# An antibody Fv against a group II intron maturase-specific domain

The target, a group II intron maturase-specific domain-containing protein from Actinomycetes: MSFQPAISKEALNKISREVRSWRLHQRIGSTFAQLAKAINPIVDGWMRYYGAFYRTALHPLLERINSYLMRWIRKKYRRLRTFKKALRAYQSAVRAYPAMFRHWRWTPHTWRTG

The starting antibody Fv: VH: EVQLVESGGGLIQPGGSLRLSCAASGLIISDYYMSWVRQAPGKGLEWVSVIRSKEMIGYADSVKGRFTISRDNSKNTLYLQMNSLRAEDTAVYYCARINFYIESWGQGTLVTVSS VL: DIQMTQSPSSLSASVGDRVTITCQASQDIYNALNWYQQKPGKAPKLLIYDAYKLHTGVPSRFSGSGSGTDFTFTISSLQPEDIATYYCQQYAKVPFTFGQGTRLEIK

Backbone model:
């Protein structure tokens, strides 16, 4: 079994900056499906390019996307502004539509759920 | 190499219970959506259940309330607890890893529910 | 639940023929559709995912197309080893329903 090198720090930093630049949590005029449509092609590209050998390294970045989605729920829906209510709504969406966001196929978790 | 090996099938009377196991090697099951799919003799495929985490479980309506999917991460094993079995539950049961780049199936285990 | 309807239920074709199987979803599933091949006594095998993407190691004579509700699976030149039953499956919404299957035979 050969040693496989890790994904570069530069590549991980680029992905992190891209996710932050989306400002998903501020896009409260969009539906979940519209957010998914906007980011899925980019995320799919990352999963396909890095997924064969570096899936574990991508995990924290993909879960950061989910954390932005949690913040989006809390900002968009006044009755869901508590973390507990937002998490229940988020998990319900994942249970019903696990393919809506491309990366949910690998990890639907936020860092506070897992 | 990824392997999924189902076990625990057999003959059971209606109303009985059975637990299926799927031992996985070459993958860590907690990293994936894991699913049960069944096929009645001479019939098509029917999706049964999926698990990603304790909070993210789904069931087909035909089994909801009677079947429970679970996993033991320390044993890297997926389970399907089947209660209140009926004749229409007779099928080969497959476990499967769901991933749009790689999908793996077990060989299946036969469950026969008959008087 | 999302209903998946395959056509035809069965078909016979000659080696070298172009074979087409269709699958219709009762609701928009975007491109969240897989095609499987199952030979007698074997577990199903994934051929096509995301409606049109060829799974690793699958021969290029297999293809898929469509989005939304209407999907097509094509074998460009039928080979003897393609005798099997073919299934579509949506994974847009739980439960992940299958089509009823299409049995393909060689004349």

The site is rich in arginine. Target helices contribute R48, R55, R95, R102 and R105, along with D44, M47, W104 and W106, while a loop presents Y97, P98 and A99. All structures here are predicted, and every binding outcome is computed from them rather than measured.

Numbering runs sequentially along each chain. Binder positions are marked heavy or light, and all other residues belong to the target. Each variant is built on and compared with the template, the best design so far.

## The heavy-chain loops and their light-chain partners

Variant 1 changes heavy N to R at position 99 and heavy F to W at position 100. Heavy N99 grazes R55 and W106, while heavy F100 rests against M47, R102 and R105. Does this pair make the antibody a weaker binder?

Result: Yes, it is predicted to be far weaker, with no reliable docking. Positive charge near R55 or the larger ring could be responsible.

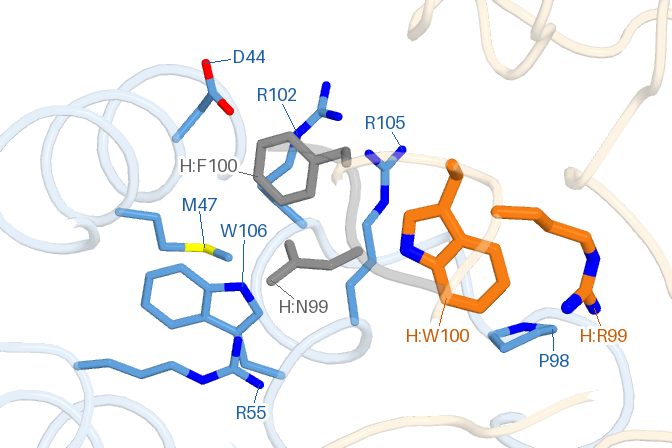
Heavy N to R at position 99 and F to W at position 100, overlaid on the template's pose near R55, R105 and W106, with old side chains gray, new ones orange and target residues blue. These views use one predicted model apiece and draw its polar contacts as dashes; the text follows the consensus of the predictions, so the two can differ.

Variant 2 changes heavy D to Y at position 31 and light F to L at position 96. Heavy D31 makes a backbone hydrogen bond with R55, and light F96 lies against P98. True or false: these mutations strengthen binding.

Result: False; predicted binding gets much weaker, and the complex cannot be placed with confidence. Losing an aromatic face against proline may matter, but neither mutation is tested alone.

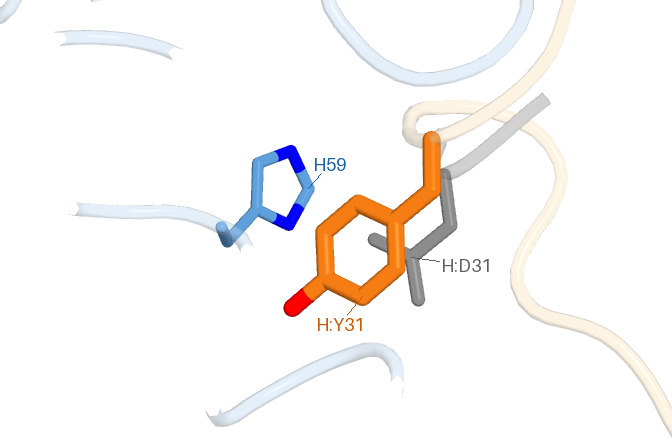
Heavy D to Y at position 31, overlaid on the template's pose beside H59.

Variant 3 changes heavy S to F at position 53 and light Y to W at framework position 49. The old residues only brush H109 and R48, respectively. Is complex formation favoured or disfavoured?

Result: Strongly disfavoured in the prediction, with no dependable binding mode. Both side chains grow, so crowding is possible, although such faint contacts explain little.

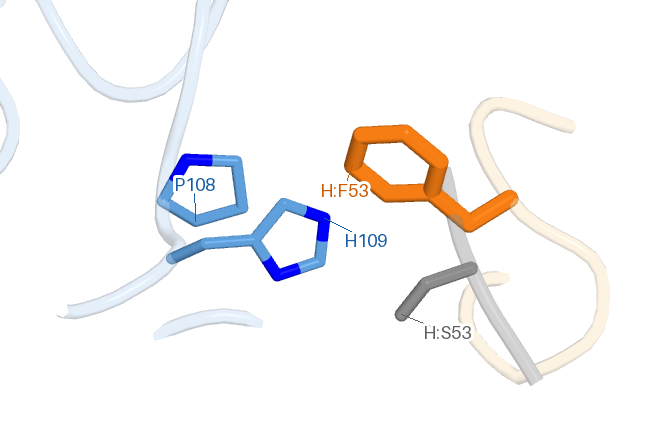
Heavy S to F at position 53, with P108 and H109.

Variant 4 changes heavy F to H at position 100 and light D to S at position 50. Heavy F100 contacts M47, R102 and R105, and light D50 forms salt bridges with both arginines. Does this weaken binding?

Result: Yes, the model predicts far weaker binding and settles on no clear arrangement. A more polar ring and a lost negative charge could each undermine the hold on these arginines.

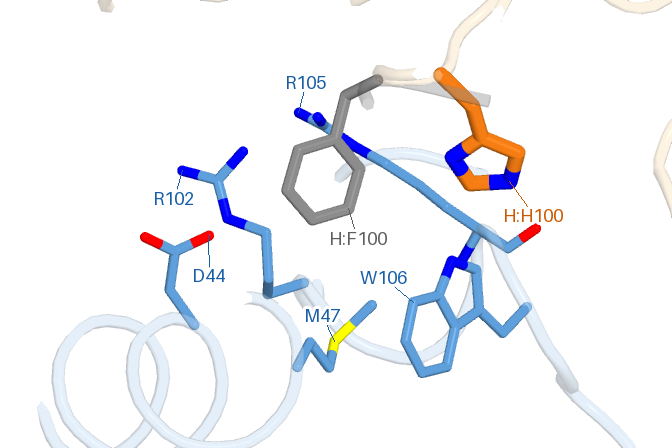
Heavy F to H at position 100, overlaid on the template's pose near M47, R102 and R105.

Variant 5 changes heavy Y to M at position 33 and light N to T at position 31. Heavy Y33 touches P98 and R105 and hydrogen-bonds to the W104 backbone; light N31 skims R102. True or false: binding strengthens.

Result: False; computed binding is much weaker, and the docking is uncertain. Methionine lacks tyrosine's ring and hydroxyl, making it the likelier, though unproven, cause.

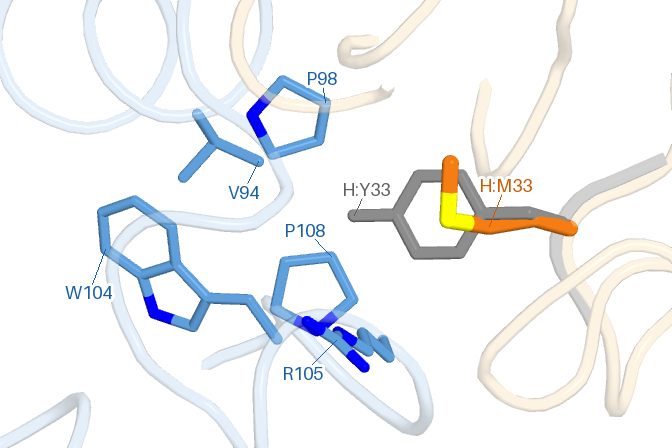
Heavy Y to M at position 33, overlaid on the template's pose near P98, W104 and R105.

## The light chain around Y97 to R105

Variant 6 changes light K to A at position 93, where the lysine lies along Y97. Is complex formation favoured or disfavoured?

Result: Disfavoured, according to the prediction. Alanine still touches Y97, but heavy F100 loses contact with R102. Lysine's long hydrocarbon stem probably covers the tyrosine better than a methyl group does.

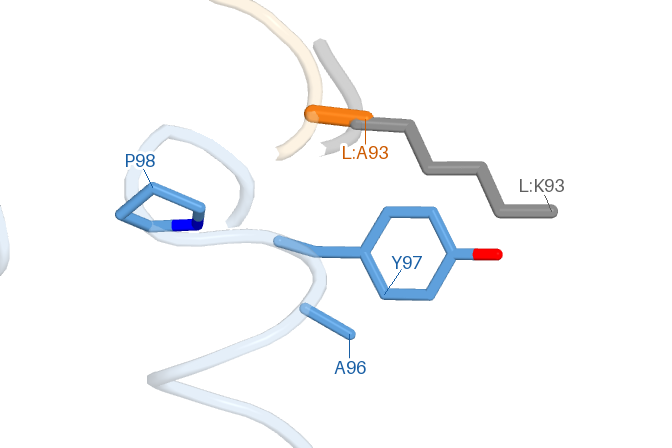
Light K to A at position 93, with A96, Y97 and P98.

Variant 7 changes light D to Q at position 50, the salt-bridge partner of R102 and R105. Does this make the antibody a weaker binder?

Result: Yes, far weaker in the model, which finds no trustworthy complex. Glutamine can hydrogen-bond but is neutral, as is the serine in variant 4, suggesting that charge matters here.

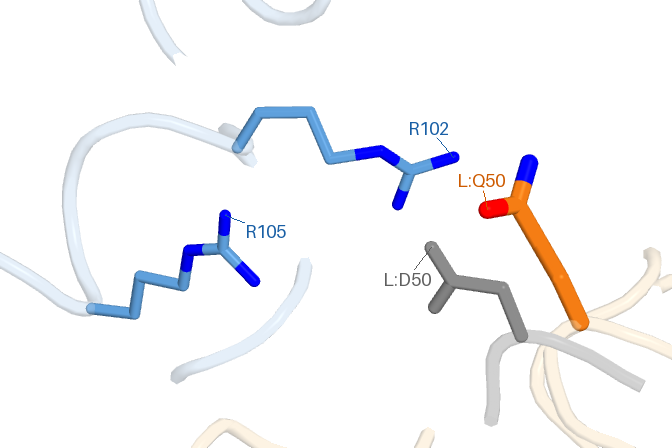
Light D to Q at position 50, with R102 and R105.

Variant 8 changes light A to L at position 32, where alanine makes no consistent target contact. True or false: this strengthens binding.

Result: True, predicted binding improves, and this variant becomes the template. Leucine reaches A99, probably filling a gap with nonpolar surface. Light V94 also gains side-chain contact with A96, while heavy Y101 stops resting against R48.

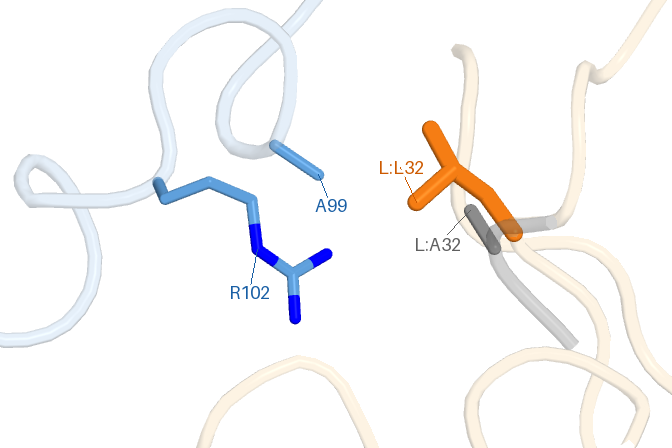
Light A to L at position 32, with A99 and R102.

## Around R48, R55 and R102

Variant 9 changes heavy N to E at position 99 and light K to Y at position 53. Heavy N99 now grazes R105 and W106; light K53 pairs with D44 but sits near the like-charged R102. Is complex formation favoured or disfavoured?

Result: Favoured in the prediction, so both mutations join the template. Heavy E99 forms a salt bridge with R55 and a hydrogen bond with W106, while light Y53 leans on R48. Heavy Y32 gains contact with R55. R102 loses its bridge to light D50 but gains a hydrogen bond from light N31 and contact with light L32. Both mutations make the binder less positive, which plausibly suits this site, though their contributions cannot be separated.

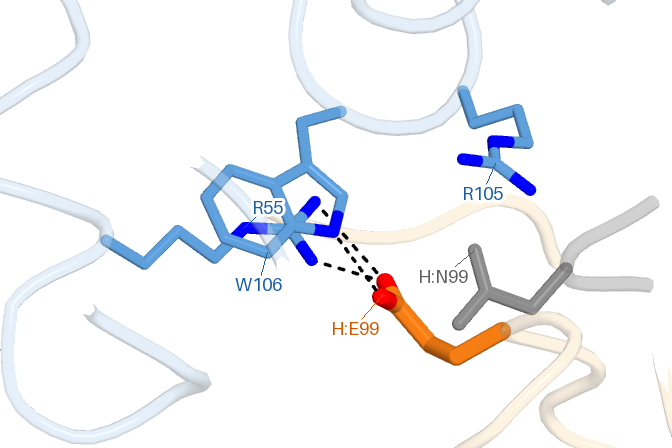
Heavy N to E at position 99, with R55, R105 and W106.

Variant 10 changes heavy Y to L at position 32, heavy I to L at position 57 and light Y to F at position 91. Heavy Y32 contacts R55, and heavy I57 brushes R95. Light Y91 touches A99 and R105, hydrogen-bonding to the latter. Does this trio weaken binding?

Result: Yes, predicted binding is far weaker, with no well-defined complex. The ring beside R55 and the hydroxyl beside R105 both disappear, but no single mutation can be blamed.

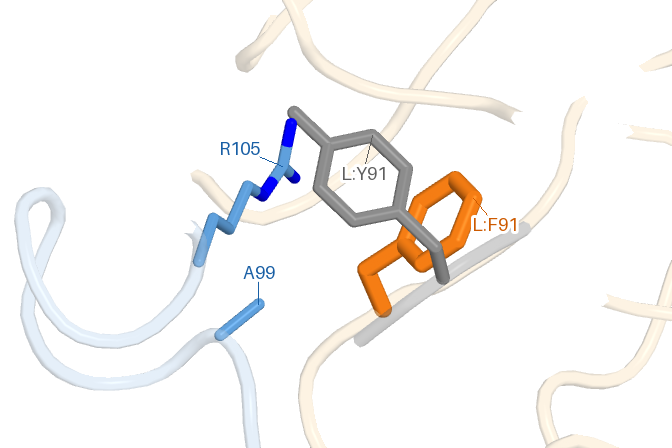
Light Y to F at position 91, with A99 and R105.

Variant 11 changes heavy D to N at position 31, light Y to E at position 30 and light F to W at position 96. The old residues respectively make a backbone hydrogen bond with R55, skim R102 and lie against P98. True or false: binding strengthens.

Result: True, computed binding improves, and all three enter the template. Heavy N31 keeps the backbone bond, light E30 forms a salt bridge with R102, and light W96 covers P98. Light V94 regains the side-chain contact with A96 lost in variant 9. The new charge pair and broader ring are both plausible contributors.

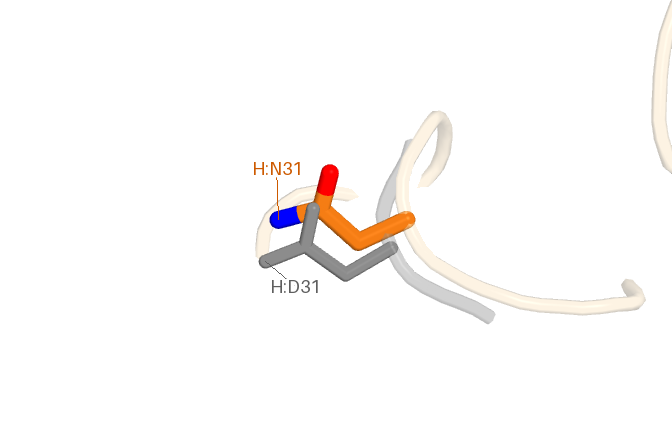
Heavy D to N at position 31, with no target residue near enough to draw.

## The heavy CDR3 beside R105

Variant 12 changes heavy F to E at position 100, where the ring now rests against R105. Is complex formation favoured or disfavoured?

Result: Strongly disfavoured in the model, and no credible docking emerges. Despite the nearby arginines, charge apparently cannot replace the ring. Proximity to D44 or the cost of burying a carboxylate may contribute.

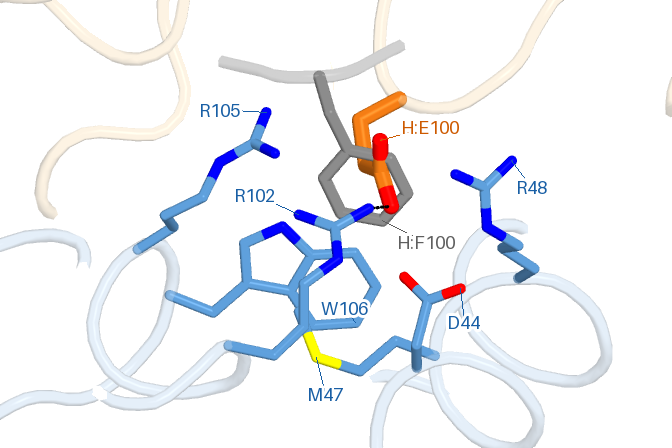
Heavy F to E at position 100, with D44, M47, R48, R102, R105 and W106.

Variant 13 changes heavy F to Y at position 100, the same ring that contacts R105. Does this make the antibody a weaker binder?

Result: No, it is predicted to be a stronger one, and it becomes the template. Tyrosine keeps the R105 contact and adds a hydrogen bond with W106, although light N31 loses its bond to R102. The position seems to suit a six-membered ring with room for a polar tip.

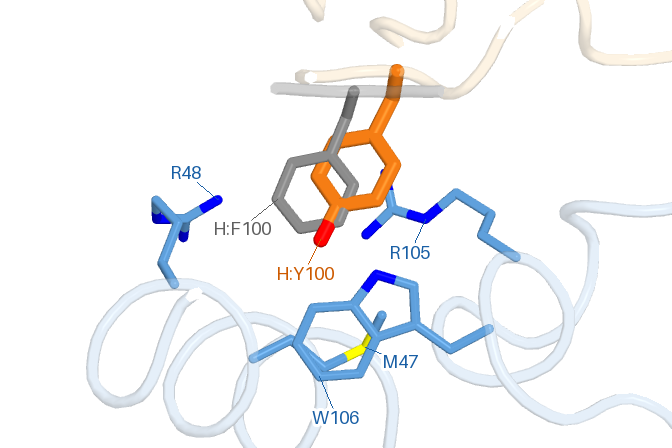
Heavy F to Y at position 100, with M47, R48, R105 and W106.

## Around H109 and Q91 to A99

Variant 14 changes heavy S to D at position 53 and light A to L at position 92. The serine brushes H109, and the alanine grazes A96, Y97 and P98. True or false: binding strengthens.

Result: False; predicted binding gets weaker. Heavy D53 hydrogen-bonds to H109 and light L92 presses against Y97, so the contacts do not explain the decline.

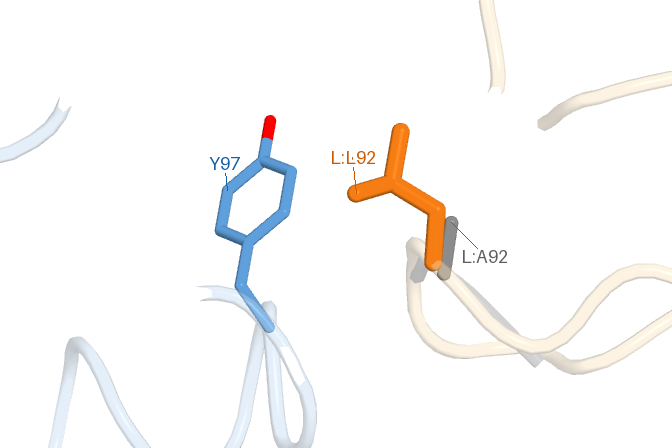
Light A to L at position 92, with Y97.

Variant 15 changes heavy E to V at position 55, light Y to D at position 52 and light Y to M at position 91. Heavy E55 touches Q91 and makes a backbone hydrogen bond with R95. Light Y52 has no consistent contact, while light Y91 contacts A99 and hydrogen-bonds to R105. Is complex formation favoured or disfavoured?

Result: Neither; predicted formation is about the same, so the template stays. Heavy V55 keeps both interactions, light D52 remains uninvolved, and light M91 only skims A99. Light N31 regains its bond to R102 and light D50 pairs with R48, perhaps compensating. The hydroxyl of light Y91 thus appears dispensable in this combination.

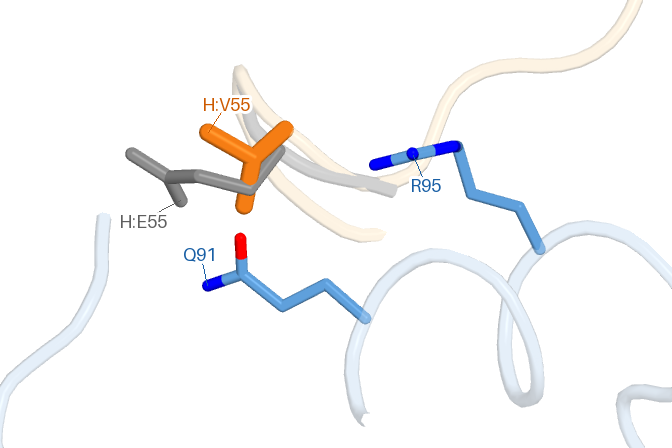
Heavy E to V at position 55, with Q91 and R95.

## The whole interface

The best design is variant 13, with a confidently modelled interface and predicted binding far better than at the start. Its heavy chain carries D to N at position 31, N to E at position 99 and F to Y at position 100. Its light chain carries Y to E at position 30, A to L at position 32, K to Y at position 53 and F to W at position 96.

Its sequence: VH: EVQLVESGGGLIQPGGSLRLSCAASGLIISNYYMSWVRQAPGKGLEWVSVIRSKEMIGYADSVKGRFTISRDNSKNTLYLQMNSLRAEDTAVYYCARIEYYIESWGQGTLVTVSS VL: DIQMTQSPSSLSASVGDRVTITCQASQDIENLLNWYQQKPGKAPKLLIYDAYYLHTGVPSRFSGSGSGTDFTFTISSLQPEDIATYYCQQYAKVPWTFGQGTRLEIK

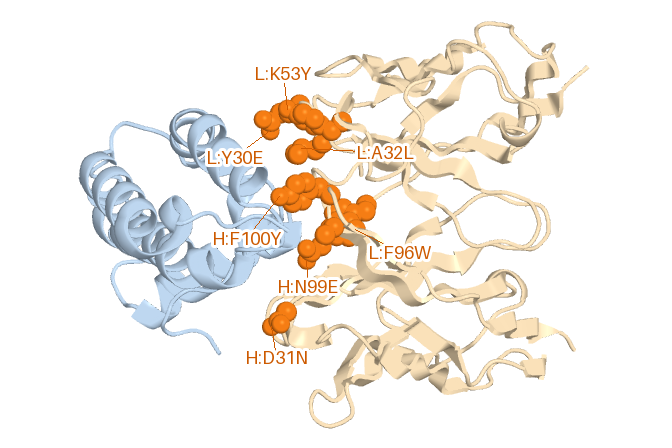
The final complex, with the target pale blue, the binder pale orange and side chains that differ from the start as orange spheres.

The predictions favour acids placed directly against target arginines: light D50 at R105, heavy E99 at R55 and light E30 at R102. They also favour aromatic rings, with heavy Y100 against R105 and bonded to W106, and heavy Y33 and light W96 against P98. Leucine at light 32 reaches A99, and a long side chain at light 93 suits Y97. The evidence is firmest for heavy 100 and light 32, 50 and 93, where mutations are tested singly.

The predictions argue against neutralising light D50, shortening light K93 to alanine or replacing the ring at heavy 100 with an acid. Arginine at heavy 99 and larger residues at heavy 53 are also suspect, though they are tried only in combination.